# Editing a minibinder against an archaeal TIGR00268 protein

The target is a TIGR00268 family protein, possibly just one domain, from unclassified Candidatus Altiarchaeales.

Target sequence: MACLASRIPCGKRLTKERLDRIERAEDSIQKILDSNVVVRVRDHDRIARIECSDISLIFRNRDKIIEKLKDLGFDYVTVDLEGYRGVV

Starting minibinder, 91 residues: ESLEEYIRSKFNVDVMKDENGKPIFLFNLDKKEDIPAKELGQEYYPDVEPEPLSDAEKEEIMLFLNEKVKSGEIKTVEDLVRLLVERFENQ

In silico complex, binder last:
């Protein structure tokens, strides 16, 4: 019997679900782009802000990206026009 | 109408502020719905109103940007962002 002794409280599940959503969004975009670029998704609740080292690829693939991110629960899918801002 | 609202209406570029108040320029990939100002963090207190752009200032910005499009200086989204950042920094 597999026991989940580390079962996460409801509030902690929400935090884990948020992090999982970010990771799934980034993975989905990477798969769509199929390119060697840096992608990061910033979670602003209803807004997904996509940072990418080549934002022209985001624009070319926007229909697929919109579909995937909305399926993940974002209402608005945006791209950061400064591209990839790094850690800050 | 603020500069941010004007740019949004003309170029479909939304603005939010980072924790230091620096603007972050966004393109809404799905143009079907506008992002509410509250979600962008652009709410104003009713009793304290920032100085809005005058109609003359808006016209000047549009003429500036239109000239850059016609001259070919704006060909990509990166060109637009660069010119907007330069204009904000020169205030």
């Amino acid at each position: 019997m597999a026991c989940l002794a580390s079962r996460i409280p409801c509030g902690k599940r929400l935090t884990k679900e948020r992090l999982d959503r970010i990771e799934r969004a980034e993975d989905s975009i990477q798969k769509i782009l199929d390119s060697n670029v840096v992608v990061r998704v910033r979670d602003h609740d209803r807004i997904a802000r996509i940072e990418c080292s080549d934002i022209s690829l985001i624009f070319r693939n926007r229909d697929k990206i919109i579909e995937k991110l909305k399926d993940l629960g974002f209402d608005y899918v945006t791209v950061d026009l400064e591209g990839y801002r790094g850690v800050v | 109408e603020s500069l941010e609202e004007y740019i949004r209406s003309k170029f479909n570029v939304d603005v939010m502020k980072d924790e230091n108040g620096k603007p972050i320029f966004l393109f809404n990939l799905d143009k079907k719905e506008d992002i509410p100002a509250k979600e962008l963090g652009q709410e104003y207190y009713p009793d304290v109103e920032p100085e809005p752009l005058s109609d003359a200032e808006k016209e000047e910005i549009m003429l500036f940007l239109n000239e850059k499009v016609k001259s070919g200086e704006i060909k990509t989204v990166e060109d637009l962002v660069r010119l907007l950042v330069e204009r904000f920094e020169n205030q």

The target's site includes a strand from Y76 to D80, the loop carrying L81, and a helical face around F59. Nothing here is measured in a lab: structures and outcomes both come from a model's predictions. Each mutant is compared with the parent sequence, the best design so far.

## N66->S

What is N66->S predicted to do for binding? Improvement.

N66, on the binder's second helix, has no stable contact. Serine rests against target L81 and hydrogen-bonds to its backbone, so the shorter side chain probably fits better. Binder V13 loses L81, but binder D55 gains a salt bridge to target R62. The edit stays.

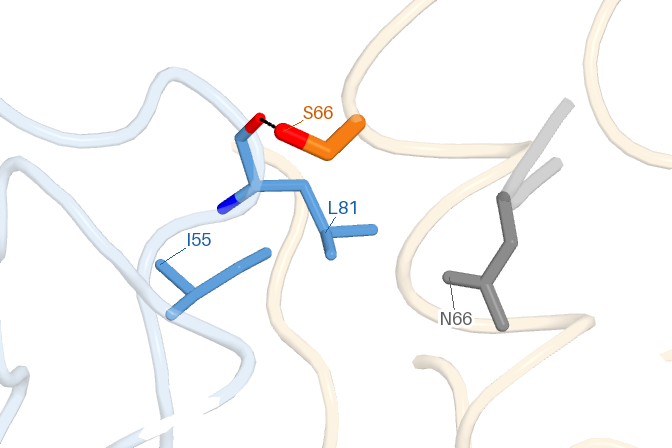
N66->S near target I55 and L81, with the old side chain gray, the new one orange and target residues blue. In every panel, a dashed line is a polar contact in that particular model; the text goes by what most predictions agree on, which may be fewer bonds.

## I24->V + L29->V

If only predicted gains make the budget, does I24->V + L29->V qualify? No, predicted binding falls sharply.

The model cannot place this mutant reliably. In the parent sequence, I24 on the binder's second strand touches target R49, while loop residue L29 nestles among target I58, F59, R62, I66, V77 and V79. Valine may underfill that pocket, though the edits cannot be separated.

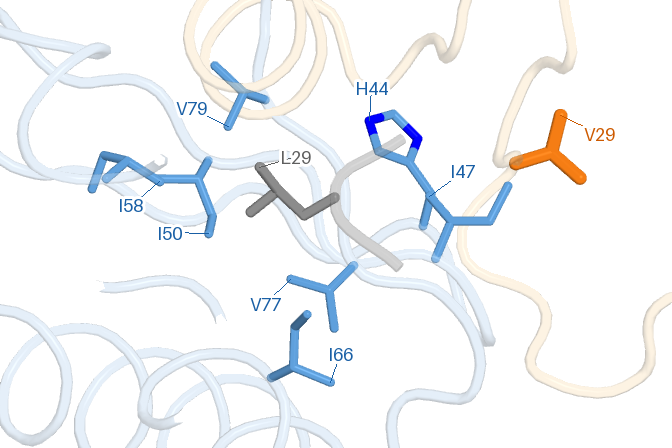
L29->V on the earlier pose, with target residues including I58, I66, V77 and V79.

## F25->A + F27->I + I35->F

Is F25->A + F27->I + I35->F a predicted improvement? No, a large step backward.

No trustworthy pose emerges. Binder F25 and F27 normally pair backbones with target L81 and V79, their rings covering L81 and F59. In a binder loop, I35 meets target I47 and Y76. Losing the rings could be the problem, as could crowding at 35.

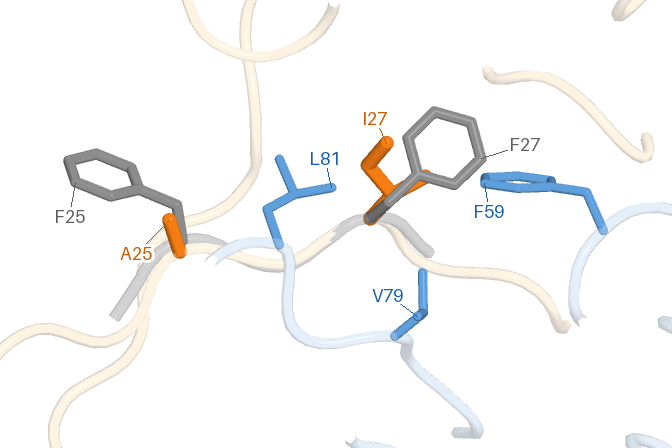
F27->I and F25->A with target F59, V79 and L81.

## M16->N

Is M16->N expected to bind more tightly? No, far more weakly.

M16, on the binder's first strand, lies against target H44 and I47. Asparagine is shorter and polar, probably a poor cover for that patch, and it leaves the pose uncertain.

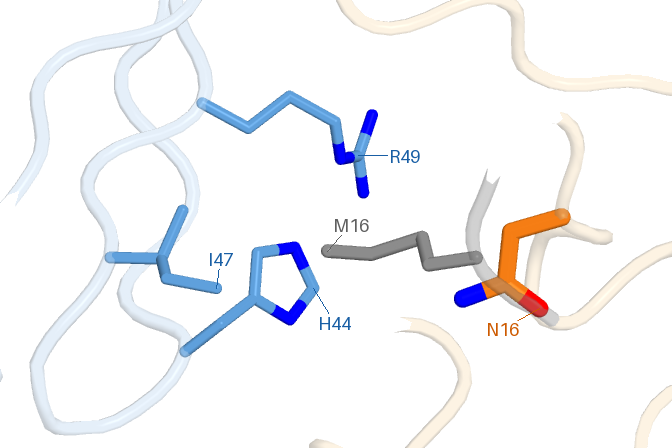
M16->N with target H44, I47 and R49.

## F25->Y + L26->F

Which word sums up the prediction for F25->Y + L26->F? Decline.

Both binder strand positions keep their partners, target L81 for 25 and target R49 and T78 for 26. But the pose shifts, and binder D55 loses its salt bridge to target R62. The extra bulk may seat the strand differently.

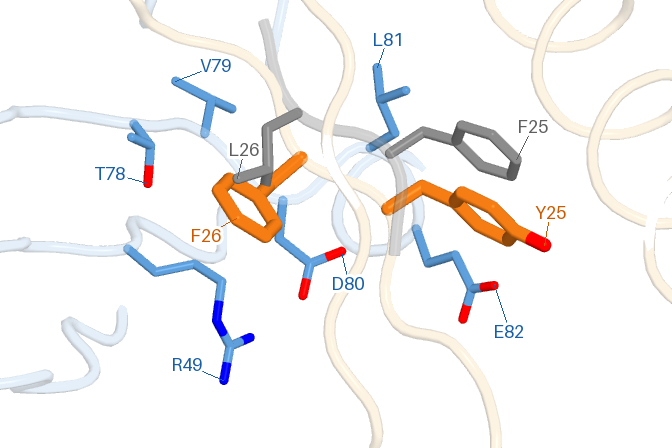
L26->F and F25->Y with target residues including R49, T78 and L81.

## I24->V + E59->D + M62->L

Does I24->V + E59->D + M62->L earn its place on predicted binding? No, it drops steeply.

Binder V24 still touches target R49. On the second helix, however, E59 gives up a hydrogen bond to target S56 and a salt bridge to target R60, and M62 gives up target I55 and F59. Neither replacement holds a contact, suggesting that reach matters here.

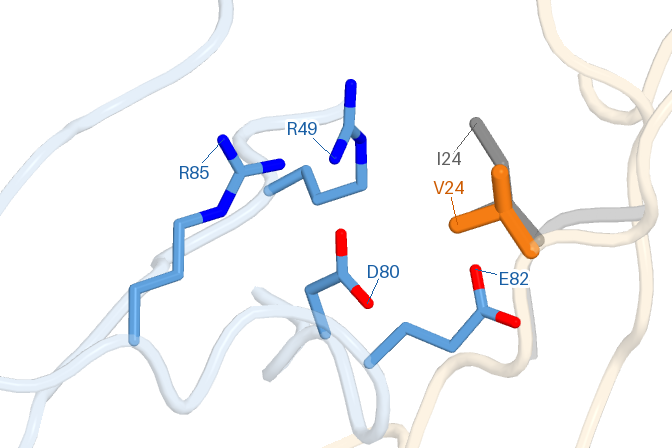
I24->V with target R49, D80, E82 and R85.

## L29->Q

Does the model see L29->Q as an advance? No, as a major setback.

It finds no dependable pose. Glutamine brings a polar amide to the largely greasy pocket that binder L29 fills. Together with the earlier valine mutant, this suggests that both shape and hydrophobicity count.

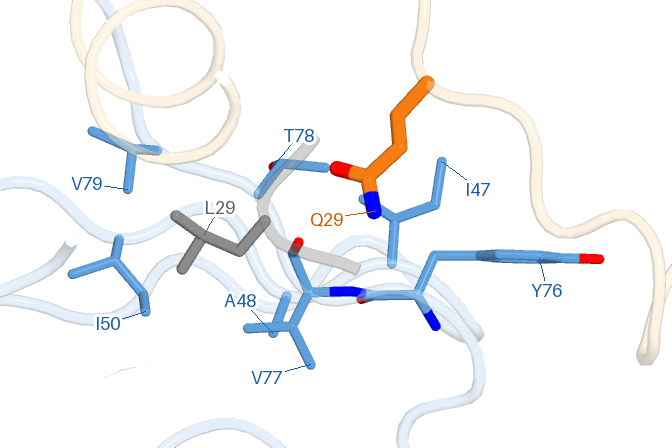
L29->Q on the earlier pose, with target residues including I50, V77 and V79.

## L63->M

Does L63->M tighten predicted binding? No, it is essentially unchanged.

On the binder's second helix, methionine meets target I55 and S56 just as leucine does. Either hydrophobic side chain seems to serve, and L63 remains.

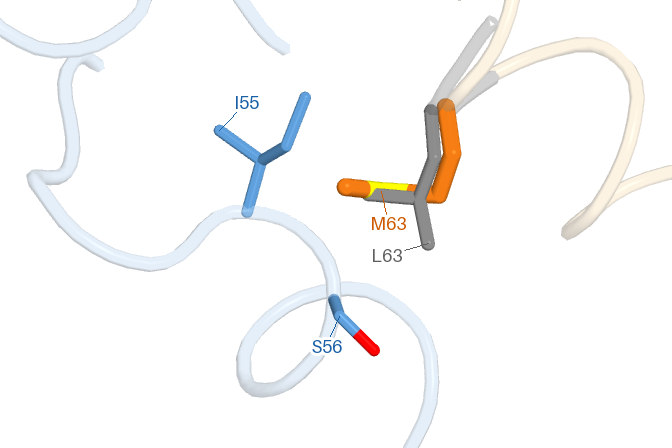
L63->M with target I55 and S56.

## K58->R

What is the forecast for K58->R? Improvement.

Like lysine, arginine at this binder helix position leans on target F59, although it also comes near the positive target R62. Its flat guanidinium may suit the aromatic ring enough to offset the repulsion. R58 joins the parent sequence.

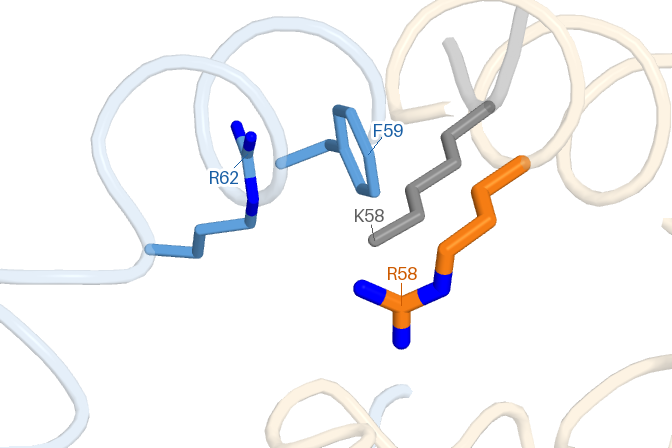
K58->R with target F59 and R62.

## D34->N + K70->R

Is D34->N + K70->R worth paying for? Yes, predicted binding goes up.

Binder D34, in a loop, only grazes target Y76, and binder K70, on the second helix, touches target E82. Neither replacement has a lasting contact here, so the contacts don't explain the gain. Both carry forward.

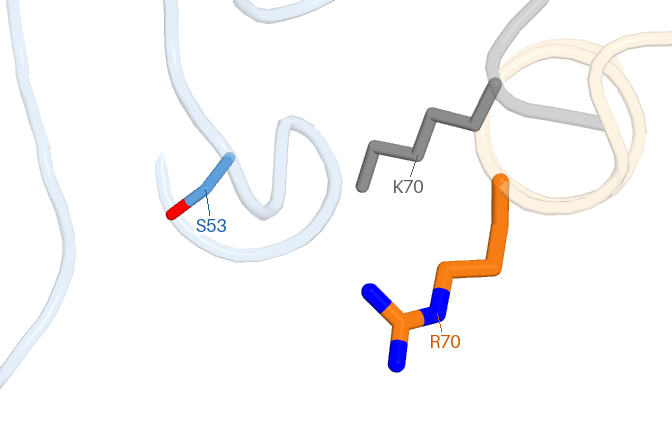
K70->R with target S53.

## M62->F

Is M62->F predicted to beat the parent sequence? No, it is a step backward.

Binder M62 now rests on target F59 and R62. Phenylalanine keeps neither, and binder L29 loses target I58. A rigid ring may fit less readily than flexible methionine.

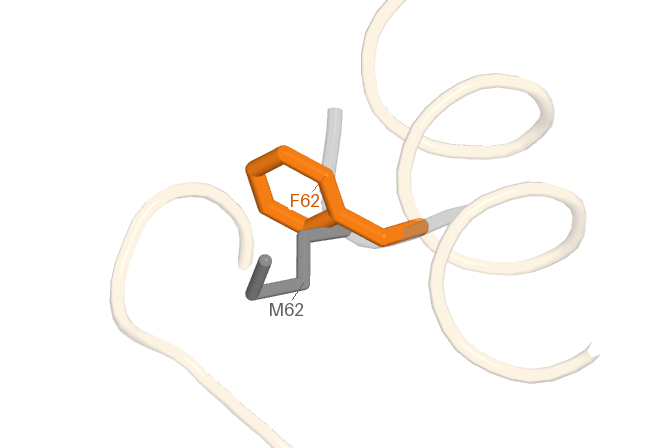
M62->F, with no target residue close enough to draw.

## D14->Y + E33->K + V69->I

Is D14->Y + E33->K + V69->I modelled to bind more tightly? Yes, it is.

Binder strand position 14 stays out of contact. In the binder's loop, K33 reaches target Y76 and hydrogen-bonds to the backbone of target D75, where glutamate held nothing, despite approaching the like-charged target K70. Binder helix position 69 keeps target L81 and trades I55 for E82. The credit cannot be divided, and all three stay.

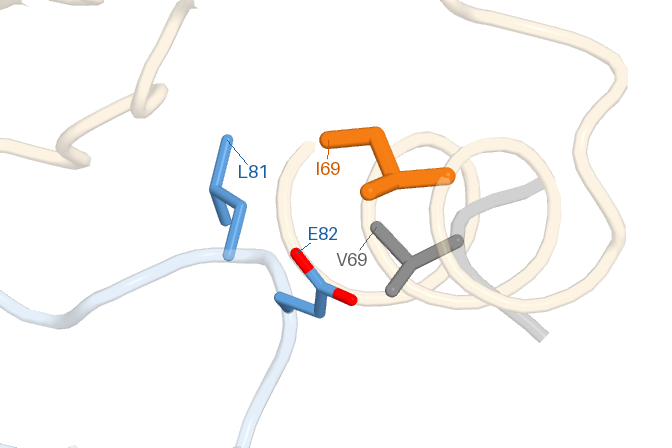
V69->I with target L81 and E82.

## N28->D + N34->Q

In brief, what is predicted for N28->D + N34->Q? A steep decline.

Before and after, binder strand position 28 just brushes target V77 and T78, and loop position 34 brushes target Y76. The pose moves, but these faint contacts don't explain why.

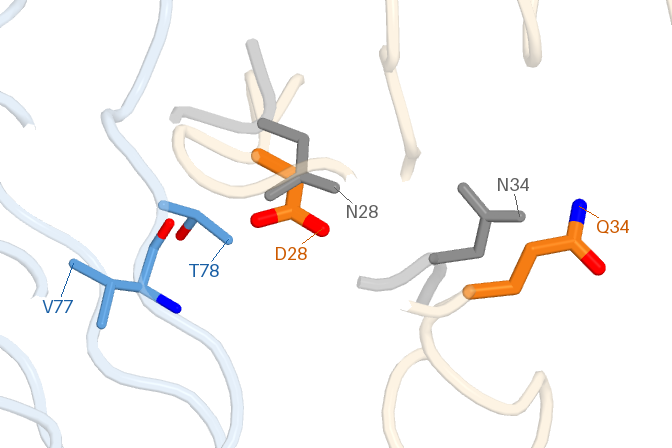
N28->D and N34->Q with target V77 and T78.

## I35->R + D55->K + S66->T

Does I35->R + D55->K + S66->T make the cut? No, predicted binding plunges.

The pose is unresolved, and each edit is suspect. Binder I35 puts a hydrophobic side chain on target I47 and Y76, where arginine brings charge. Lysine at 55 could repel target R62, the aspartate's partner. Threonine might crowd the serine's bond to target L81.

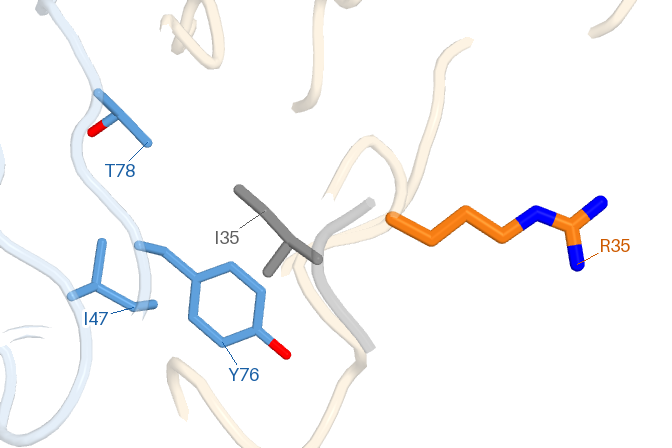
I35->R with target I47, Y76 and T78.

## F27->L

Does F27->L improve on the parent sequence in the model? No, it falls far behind.

Leucine keeps the binder strand's backbone bond to target V79 and still touches L81, but loses target F59. The pose shifts, and binder L29 slips off target I58, F59 and V79. The ring probably helps seat this whole hydrophobic cluster.

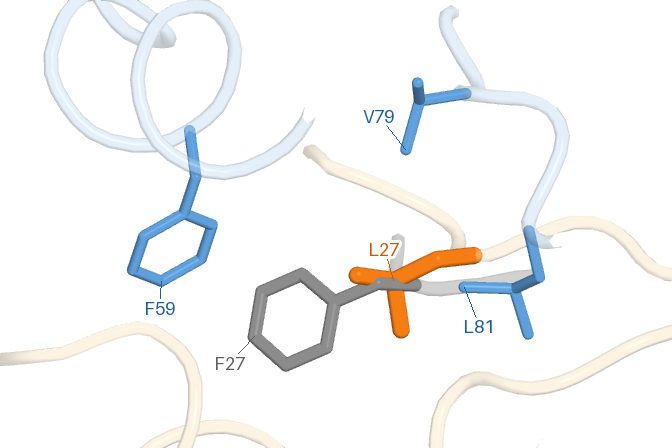
F27->L with target F59, V79 and L81.

## I24->T + E39->Y + M62->F

Is tighter binding predicted for I24->T + E39->Y + M62->F? No, weaker.

Binder T24 leaves target R49 and R85 to hydrogen-bond with target D80. In the binder's loop, Y39 replaces a salt bridge to target R46 with a hydrogen bond. Binder F62 does reach target I55, S56, F59 and L81 this time, but the D55 salt bridge disappears and L29 again loses target I58. The ring may displace its neighbors, though the other edits could contribute.

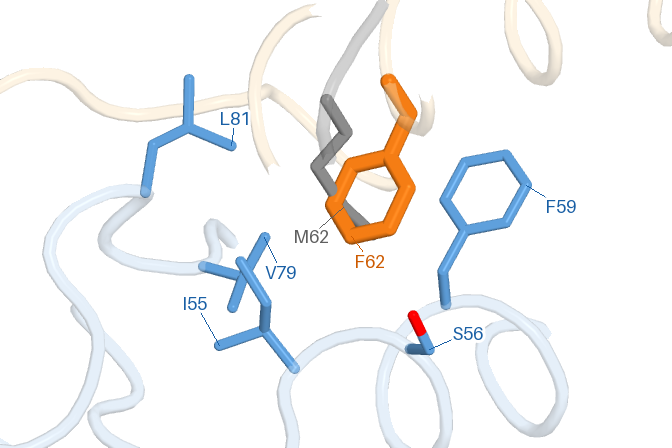
M62->F with target I55, S56, F59, V79 and L81.

## K22->N

What change is predicted for K22->N? None.

Binder K22, on the second strand, sits near the like-charged target R85. Asparagine drops that encounter and adds no contact, so the repulsion is probably minor. K22 remains.

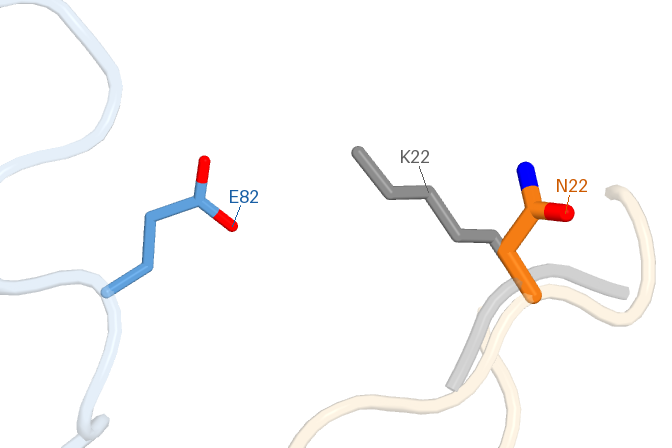
K22->N with target E82.

## What this target wants

The best design carries D14->Y + E33->K + D34->N + K58->R + N66->S + V69->I + K70->R. It is predicted to bind far better than the start, with a confidently modelled interface.

Final sequence: ESLEEYIRSKFNVYVMKDENGKPIFLFNLDKKKNIPAKELGQEYYPDVEPEPLSDAEREEIMLFLSEKIRSGEIKTVEDLVRLLVERFENQ

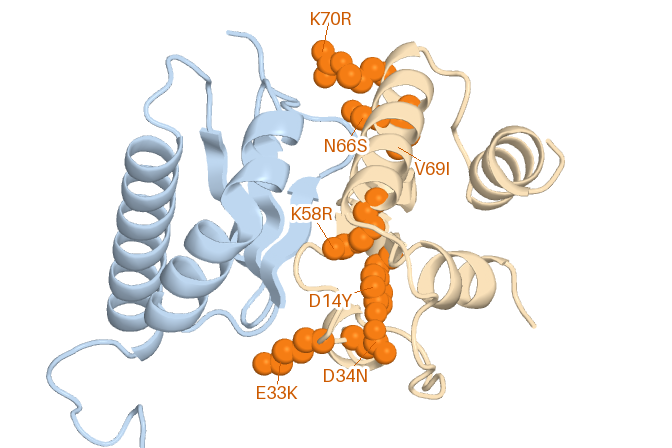
The final complex, target pale blue and binder pale orange, with changed side chains as orange spheres.

The predictions favor a binder whose backbone pairs with target V77, V79 and L81, with phenylalanine at 27 against target F59 and leucine at 29 in the neighboring pocket. Methionine at 16 is favored beside target H44. Binder F25 and I35 also look worth keeping, though they are only changed alongside other edits.

On the binder's second helix, the model prefers arginine at 58, flexible methionine at 62 and small, hydrogen-bonding serine at 66, while 63 accepts leucine or methionine. Acidic binder residues D30, E39, D55 and E59 pair with target K70, R46, R62 and R60.

The predictions argue against shrinking the hydrophobic anchors or making them polar, against a ring at 62, and, more tentatively, against disturbing the salt bridges. Nearby like charges at the rim appear tolerable.